Minibinder design against a bacterial polymerase beta nucleotidyltransferase domain

The target is a bacterial polymerase beta nucleotidyltransferase domain-containing protein.

Target sequence: MAKAETFNLEAARQAFAQRHARQRTRLLALAGQAQEDFCRIIDMLIHNYHPRRIYQWGSLLHPERFQDISDIDIAVEGWEDPMIGLQALDTACQMTGFPVDLVELDRIHPAHADTIRKEGKLVYERDT

Starting binder: QEERFEELVEEYLELIRQIIRRRRRKYRGKPRYRPEMRRLIRSLRKQFLRYFPGFGHEEELERVLRV

Predicted structure:
């Protein structure tokens, strides 16, 4: 065996724990930034694209589970033209450094849409 | 009805192509080019595949995303 410096298991355990705690704090701060971007995007969608409903879903509902690769997850209802959805996605992507997942509940499998409505948070509904 | 679906797919792909070209011009030569394009392409791919699942459309989408 090559001679190696004695490994201090207690110091190594403490260093790993501290690194993990710092990573969780950083990821929670990222989730907060993503939430702020989500709110600005919602305001833009309401003003420019007039959806009937908007839901928040996915990882921002559980910020302690937010990861570096997490999307800002948005679901909408009330756009009849899928070109509107693509234009809205392009605009939303320009407003944030996070990946955006914009889903139209009217255009996906009904079982998936029902899951998002049940588990998501309704954040906007048009008065009509 | 099949003709209308294919016409919609072609319109959607053309709009994606325009978005990609515009964004490439915006970031060409800048340090954020690759991460910004990767992020955009990820979002566009997810949305397209949800709306237009199918064998032929997936290959065509990938050609558009690489332009």
């Amino acid at each position: 065996m090559a001679k190696a410096e004695t490994f201090n298991l207690e110091a190594a355990r403490q260093a790993f724990a501290q690194r993990h705690a710092r990573q969780r704090t950083r990821l929670l701060a990222l989730a907060g930034q993503a939430q702020e971007d989500f709110c600005r995007i919602i305001d833009m969608l309401i003003h420019n694209y007039h959806p009937r409903r908007i839901y928040q879903w996915g990882s921002l509902l559980h910020p302690e589970r937010f990861q570096d690769i997490s999307d800002i997850d948005i679901a909408v209802e009330g756009w009849e033209d899928p070109m509107i959805g693509l234009q809205a996605l392009d605009t939303a992507c320009q407003m944030t450094g996070f990946p955006v997942d914009l889903v139209e509940l009217d255009r996906i499998h009904p079982a998936h849409a029902d899951t998002i409505r049940k588990e998501g948070k309704l954040v906007y509904e048009r008065d009509t | 009805q099949e003709e209308r679906f294919e016409e919609l797919v072609e319109e959607y792909l053309e709009l994606i192509r325009q978005i990609i070209r515009r964004r490439r011009r915006k970031y060409r030569g800048k340090p954020r080019y690759r991460p910004e394009m990767r992020r955009l392409i990820r979002s566009l791919r997810k949305q397209f595949l949800r709306y237009f699942p199918g064998f032929g459309h997936e290959e065509e989408l990938e050609r558009v995303l690489r332009v």

All structures here are computed, so every effect on binding is a prediction, not a measurement.

1. The first round tries K26Y in the binder's first helix, where Lys26 only grazes the target's Gln94. Computed binding is essentially unchanged. The tyrosine finds no steady partner, so a marginal contact seems to have been given up at little cost. The starting design remains the baseline.

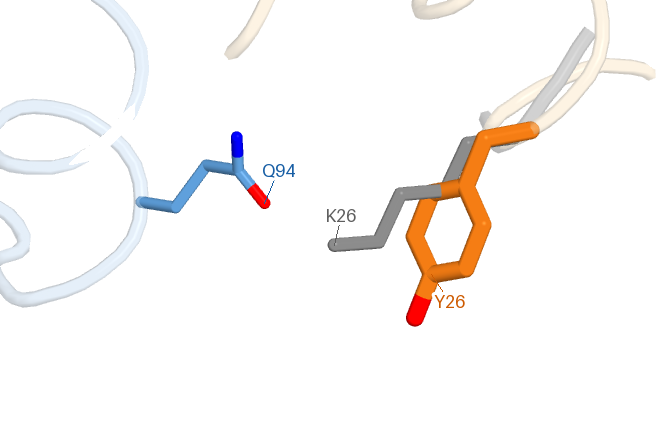
K26Y near the target's Gln94, with the old side chain in gray, the new one in orange and target residues in blue. These views use one predicted model apiece and draw its polar contacts as dashes; some don't hold up in repeat predictions, and the text doesn't count them.

2. I19Q replaces an isoleucine that rests against the target's Leu86 and Asp90. The swap is predicted to weaken binding sharply and is dropped. No reliable bound arrangement emerges, so there are no new contacts to read. A plausible explanation is that a polar amide is costly to bury beside Leu86.

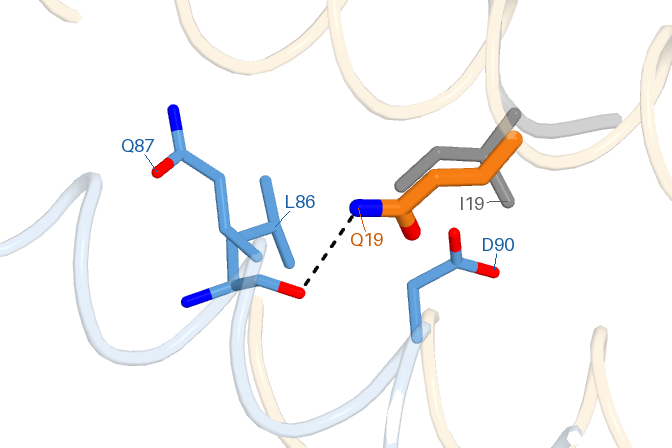
I19Q with the target's Leu86, Gln87 and Asp90.

3. E11D, I16Q, I19T and L40V come together. On the target, Glu11 brushes Met83, Ile16 lies against Leu86, Ile19 meets Leu86 and Asp90, and Leu40 touches Cys93. Computed binding goes far down, and the baseline stays. Again the binder cannot be placed with confidence. Shrinking several nonpolar side chains or making them polar probably erodes the hydrophobic face, though no single swap can be blamed.

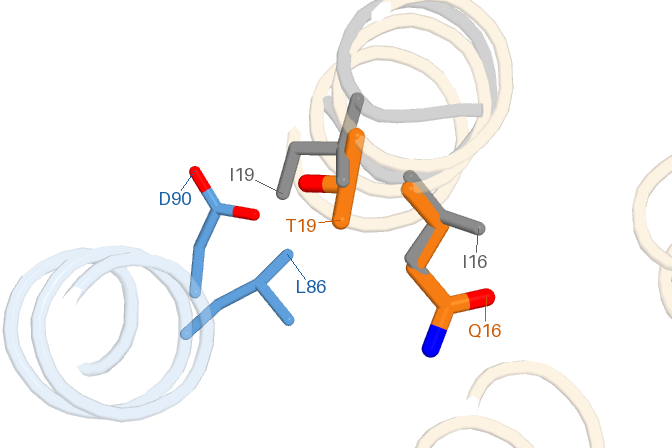
I19T and I16Q with the target's Leu86 and Asp90.

4. R22W changes an arginine that forms a salt bridge with the target's Asp90. Predicted binding holds about level, and the swap is not kept. The tryptophan makes no lasting contact, but the binder's Arg23 retains its own bridge to Asp90 and adds a hydrogen bond to that residue's backbone. This may make Arg22 dispensable.

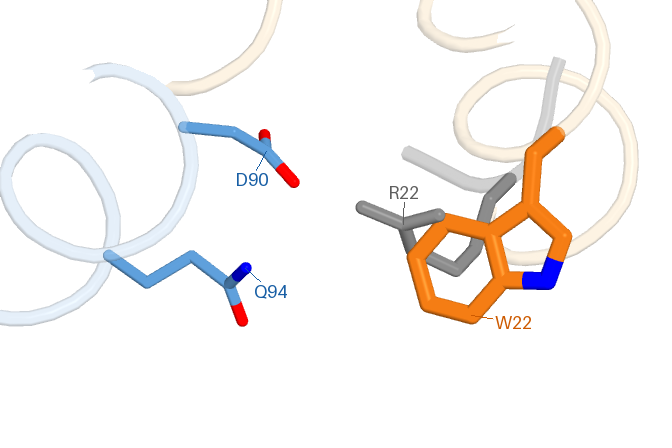
R22W with the target's Asp90 and Gln94.

5. In the binder's second helix, R50A shortens an arginine that pairs with the target's Asp101 and lies across Val103 and Ile108. Computed binding goes down, leaving the baseline in place. Alanine hardly reaches the target's Arg107 and Ile108. The charge pair and the nonpolar contact go together, so either could account for the loss.

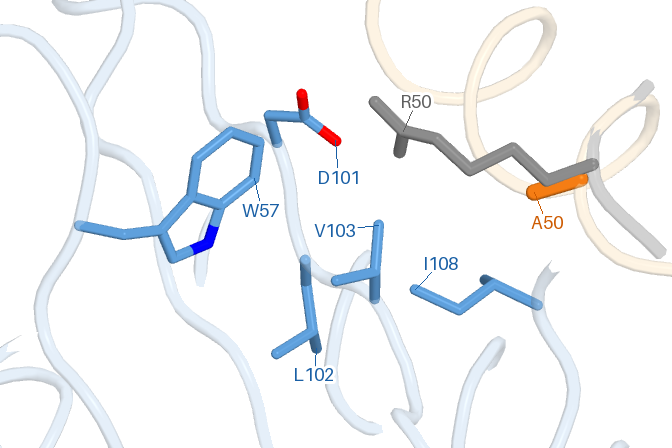
R50A with the target's Asp101, Val103 and Ile108.

6. R50Y puts an aromatic ring in place of that arginine, the partner of the target's Asp101, Val103 and Ile108. This too is predicted to weaken binding and is set aside. Tyrosine still covers Val103 and Ile108 but cannot form the salt bridge. Taken with alanine, it suggests that the charge matters and bulk is no substitute.

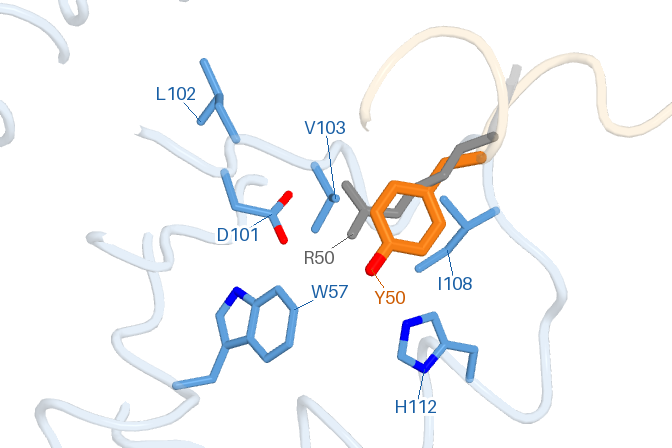
R50Y with the target's Asp101, Val103 and Ile108.

7. I19L exchanges the isoleucine against the target's Leu86 and Asp90 for its isomer. Computed binding barely moves, so the baseline keeps isoleucine. Leucine touches Asp90 but not Leu86, while the binder's Leu15 and Leu44 pick up the target's Pro82 and Leu89, respectively. Since glutamine fared so poorly, nonpolar character seems to matter more here than exact shape.

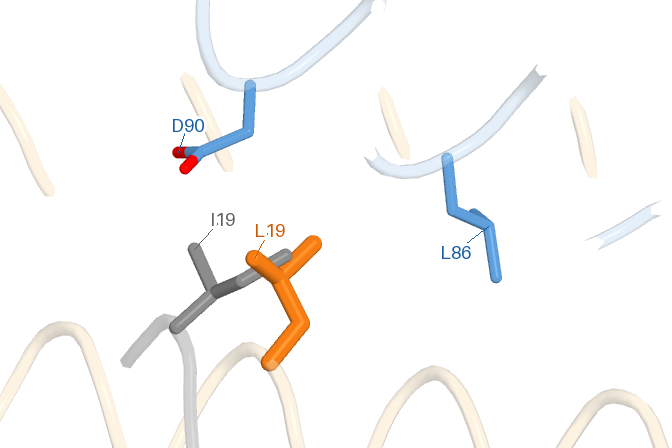
I19L with the target's Leu86 and Asp90.

8. K46Y replaces a lysine that forms salt bridges with the target's Asp71 and Asp101. Computed binding goes down steeply, and the lysine stays. Tyrosine leans on Asp101 but offers no countercharge to either aspartate. This acidic patch appears to need a cation.

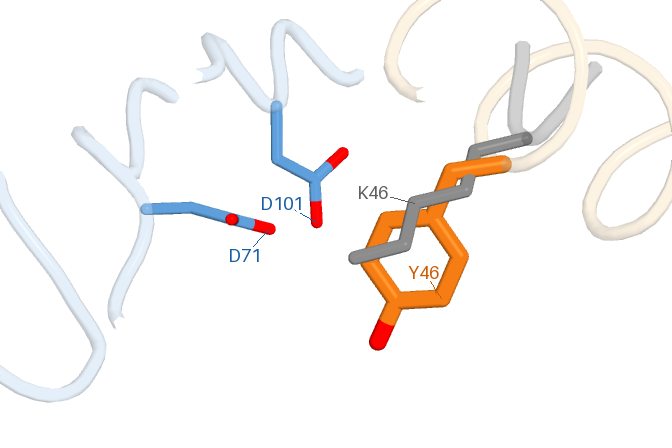
K46Y with the target's Asp71 and Asp101.

9. Y12V trims a first-helix tyrosine that spans the target's Pro82, Met83 and Leu86. The swap is predicted to strengthen binding and enters the baseline. Valine holds only Leu86, but the binder's Tyr51 now contacts Pro82 and Leu86 and hydrogen-bonds to the Pro82 backbone. The original ring may have been too bulky for this corner, with its removal letting the second helix settle differently.

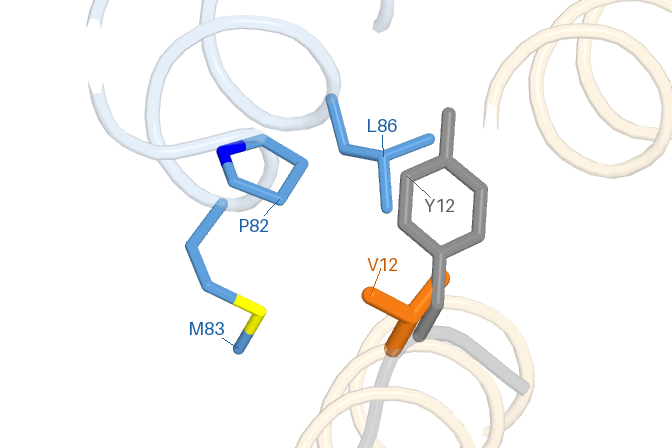
Y12V with the target's Pro82, Met83 and Leu86.

10. V12H changes the new valine, whose contact is with the target's Leu86. Computed binding goes up again, and His12 is carried forward. Histidine sits against Pro82, Met83 and Leu86 and hydrogen-bonds to the Pro82 backbone, while the binder's Tyr51 gives up its recent contacts there. A ring smaller than tyrosine's, with a well-placed donor, probably covers the patch without crowding it.

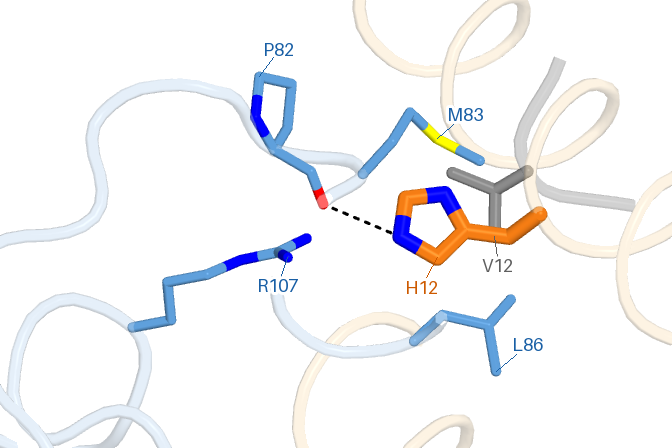
V12H with the target's Pro82, Met83, Leu86 and Arg107.

11. This round combines L15Y, I16V, R39Q and Y51E. Leu15 touches the target's Met83 and Leu86, and Ile16 also meets Leu86. Arg39 hydrogen-bonds to the target backbone at Cys93 and Thr96 and runs along the Gly97 to Pro99 loop, while Tyr51 hydrogen-bonds to Glu104 and lies against Arg107. The set is predicted to weaken binding greatly and is discarded. Tyr15 and Val16 keep the same partners, and Gln39 still holds the loop, but Glu51 puts a negative charge beside the target's Glu104. That repulsion is a likely contributor, though it is not isolated, and the binder's His12 also loses its hydrogen bond.

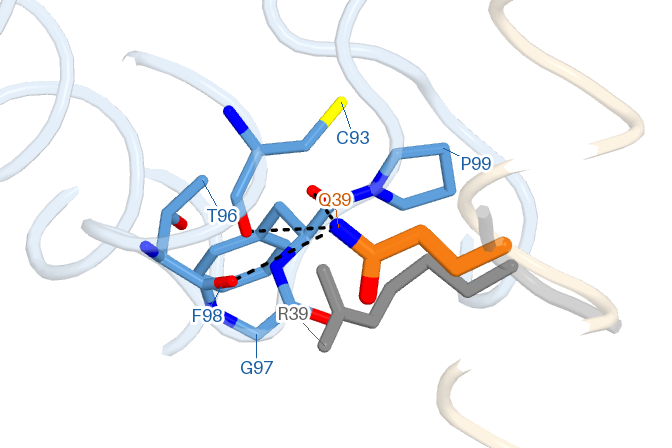
R39Q with the target's Cys93 and the stretch from Thr96 to Pro99.

12. S43A removes the hydroxyl from a serine that touches the target's Leu89 and hydrogen-bonds to the Val100 backbone. Computed binding goes down by a wide margin, so serine is retained. Alanine keeps Leu89 but loses the hydrogen bond, and the binder's Leu40 and Arg50 slip off the target's Cys93 and Val103, respectively. The cause may lie in that broader shift in fit.

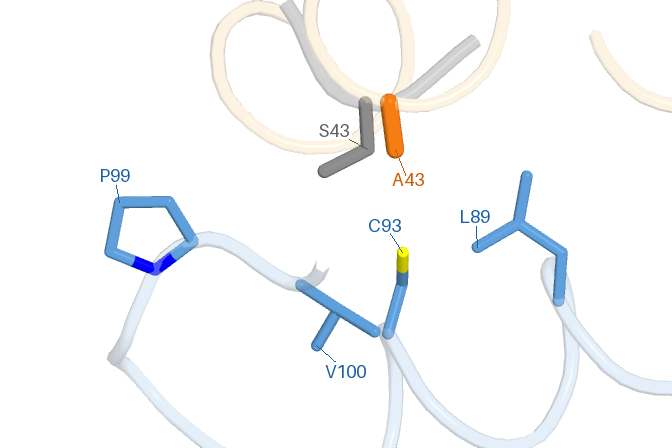
S43A with the target's Leu89, Cys93 and Val100.

13. S43G removes the same serine side chain entirely from its place by the target's Leu89 and Val100. Predicted binding is about the same, and the baseline stands. Glycine only skims those residues, while the binder's Leu44 gains Leu89 and His12 hydrogen-bonds to the target's Arg107. The serine's hydrogen bond therefore looks nonessential. Glycine may allow a closer approach than alanine, but the contacts do not fully explain the difference.

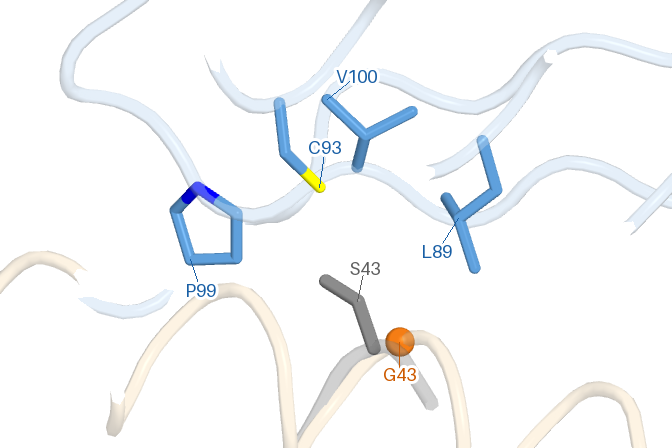
S43G with the target's Leu89, Cys93 and Val100.

14. E11R, Y27L, Q47L and Y51Q are made together. Glu11 touches the target's Met83, and Tyr27 has no regular partner. Gln47 meets Leu89 and hydrogen-bonds to the target backbone at Gly85 and Leu102, while Tyr51 engages Glu104 and Arg107. Computed binding goes up, and all four swaps join the baseline. Arg11 keeps Met83, Leu27 stays clear of the target, and Leu47 nestles against Leu86 and Leu89. Gln51 preserves a hydrogen bond to Glu104 and contact with Arg107. Leucine on a nonpolar patch is an attractive explanation, but the gain belongs to the set.

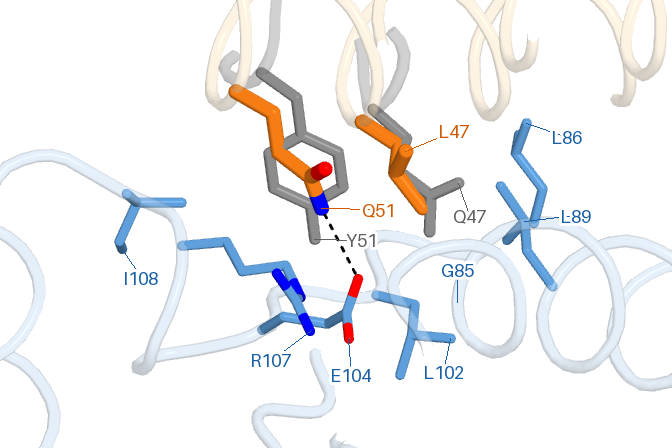
Y51Q and Q47L with the target's Leu86, Leu89, Glu104 and Arg107.

15. The next swaps are L8R, R22E, L40F and R50P. On the target, Leu8 touches Pro82, Arg22 pairs with Asp90, Leu40 meets Cys93, and Arg50 bridges to Asp101 while covering Val103, Ile108 and His112. Together they are predicted to weaken binding severely, and none is kept. Arg8 and Glu22 find no stable partners, Phe40 reaches Asp90 and Cys93, and Pro50 retains only Ile108. Losing Arg50 is unfavorable on its own, and proline may also distort the helix, but each swap's share is unknown.

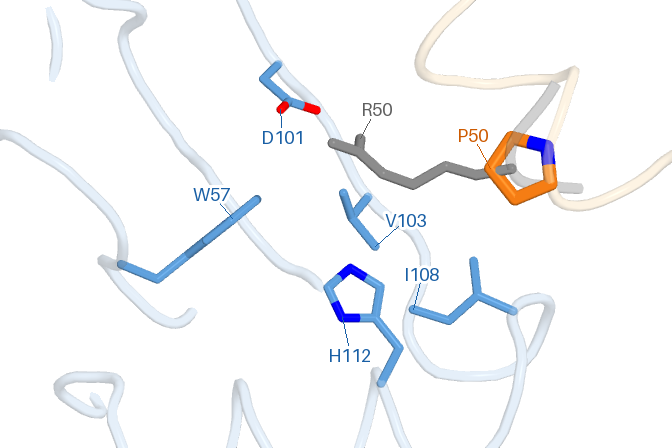
R50P with the target's Asp101, Val103, Ile108 and His112.

16. This round brings I16A, R42Q, S43Q and L47V. Ile16 rests on the target's Leu86, and Arg42 pairs with Asp71, hydrogen-bonds to the Ile69 backbone and touches Pro99. Ser43 contacts Leu89 and Val100, and Leu47 covers Leu86 and Leu89. Computed binding goes down heavily, so the baseline is unchanged. Ala16 scarcely reaches Leu86, Gln42 has no steady contact, Gln43 meets Cys93 instead, and Val47 loses Leu89. Thinner nonpolar contact, a missing salt bridge and crowding at position 43 could all contribute.

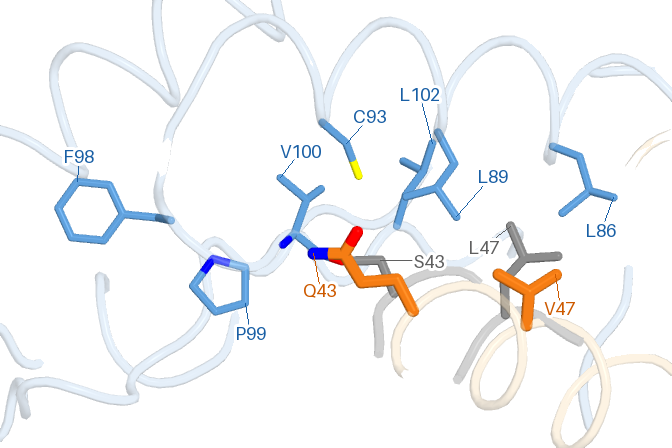
S43Q and L47V with the target's Leu86, Leu89, Cys93 and Val100.

The best design is the baseline from round 14, which differs from the start by E11R, Y12H, Y27L, Q47L and Y51Q. Its modeled interface is confident, and its predicted binding is far stronger than the starting design's.

Final binder: QEERFEELVERHLELIRQIIRRRRRKLRGKPRYRPEMRRLIRSLRKLFLRQFPGFGHEEELERVLRV

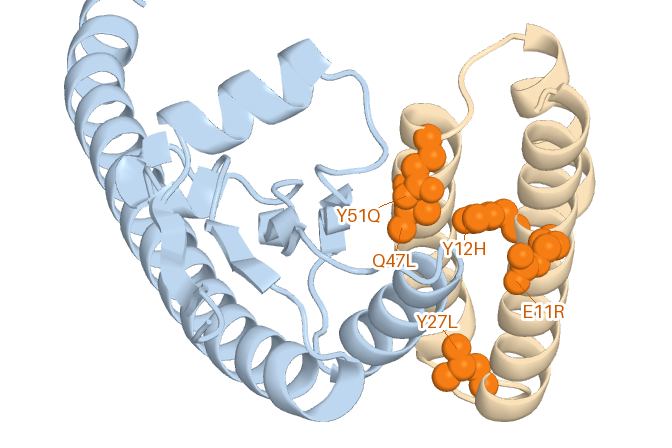
The whole final complex, with the target in pale blue, the binder in pale orange and side chains that differ from the start as orange spheres.

The predictions favor a binder that lays nonpolar side chains along the target helix bearing Met83, Leu86, Leu89 and Cys93. The binder's Leu15, Ile16, Ile19, Leu40 and Leu47 form that face. Only position 19 is tested alone, and it accepts isoleucine or leucine but not glutamine. At binder position 12, histidine, which can bond to the target's Pro82 backbone, is preferred to valine, and valine to tyrosine.

They also favor positive charge opposite the target's Asp71 and Asp101. The binder's Lys46 and Arg50 have the clearest support, and tyrosine replaces neither. Arg42 serves the same patch and Arg39 follows the loop around Phe98, though both are changed only in combinations. Binder position 43 works with serine or glycine, and position 51 suits a neutral hydrogen-bonding partner for the target's Glu104. Positions 22 and 26 each tolerate an aromatic swap.

The things to avoid are polar residues on the hydrophobic face, loss of the cations at 46 and 50, and alanine at 43. On weaker evidence from combined swaps, the predictions also disfavor an acid at 51 and proline within the second helix.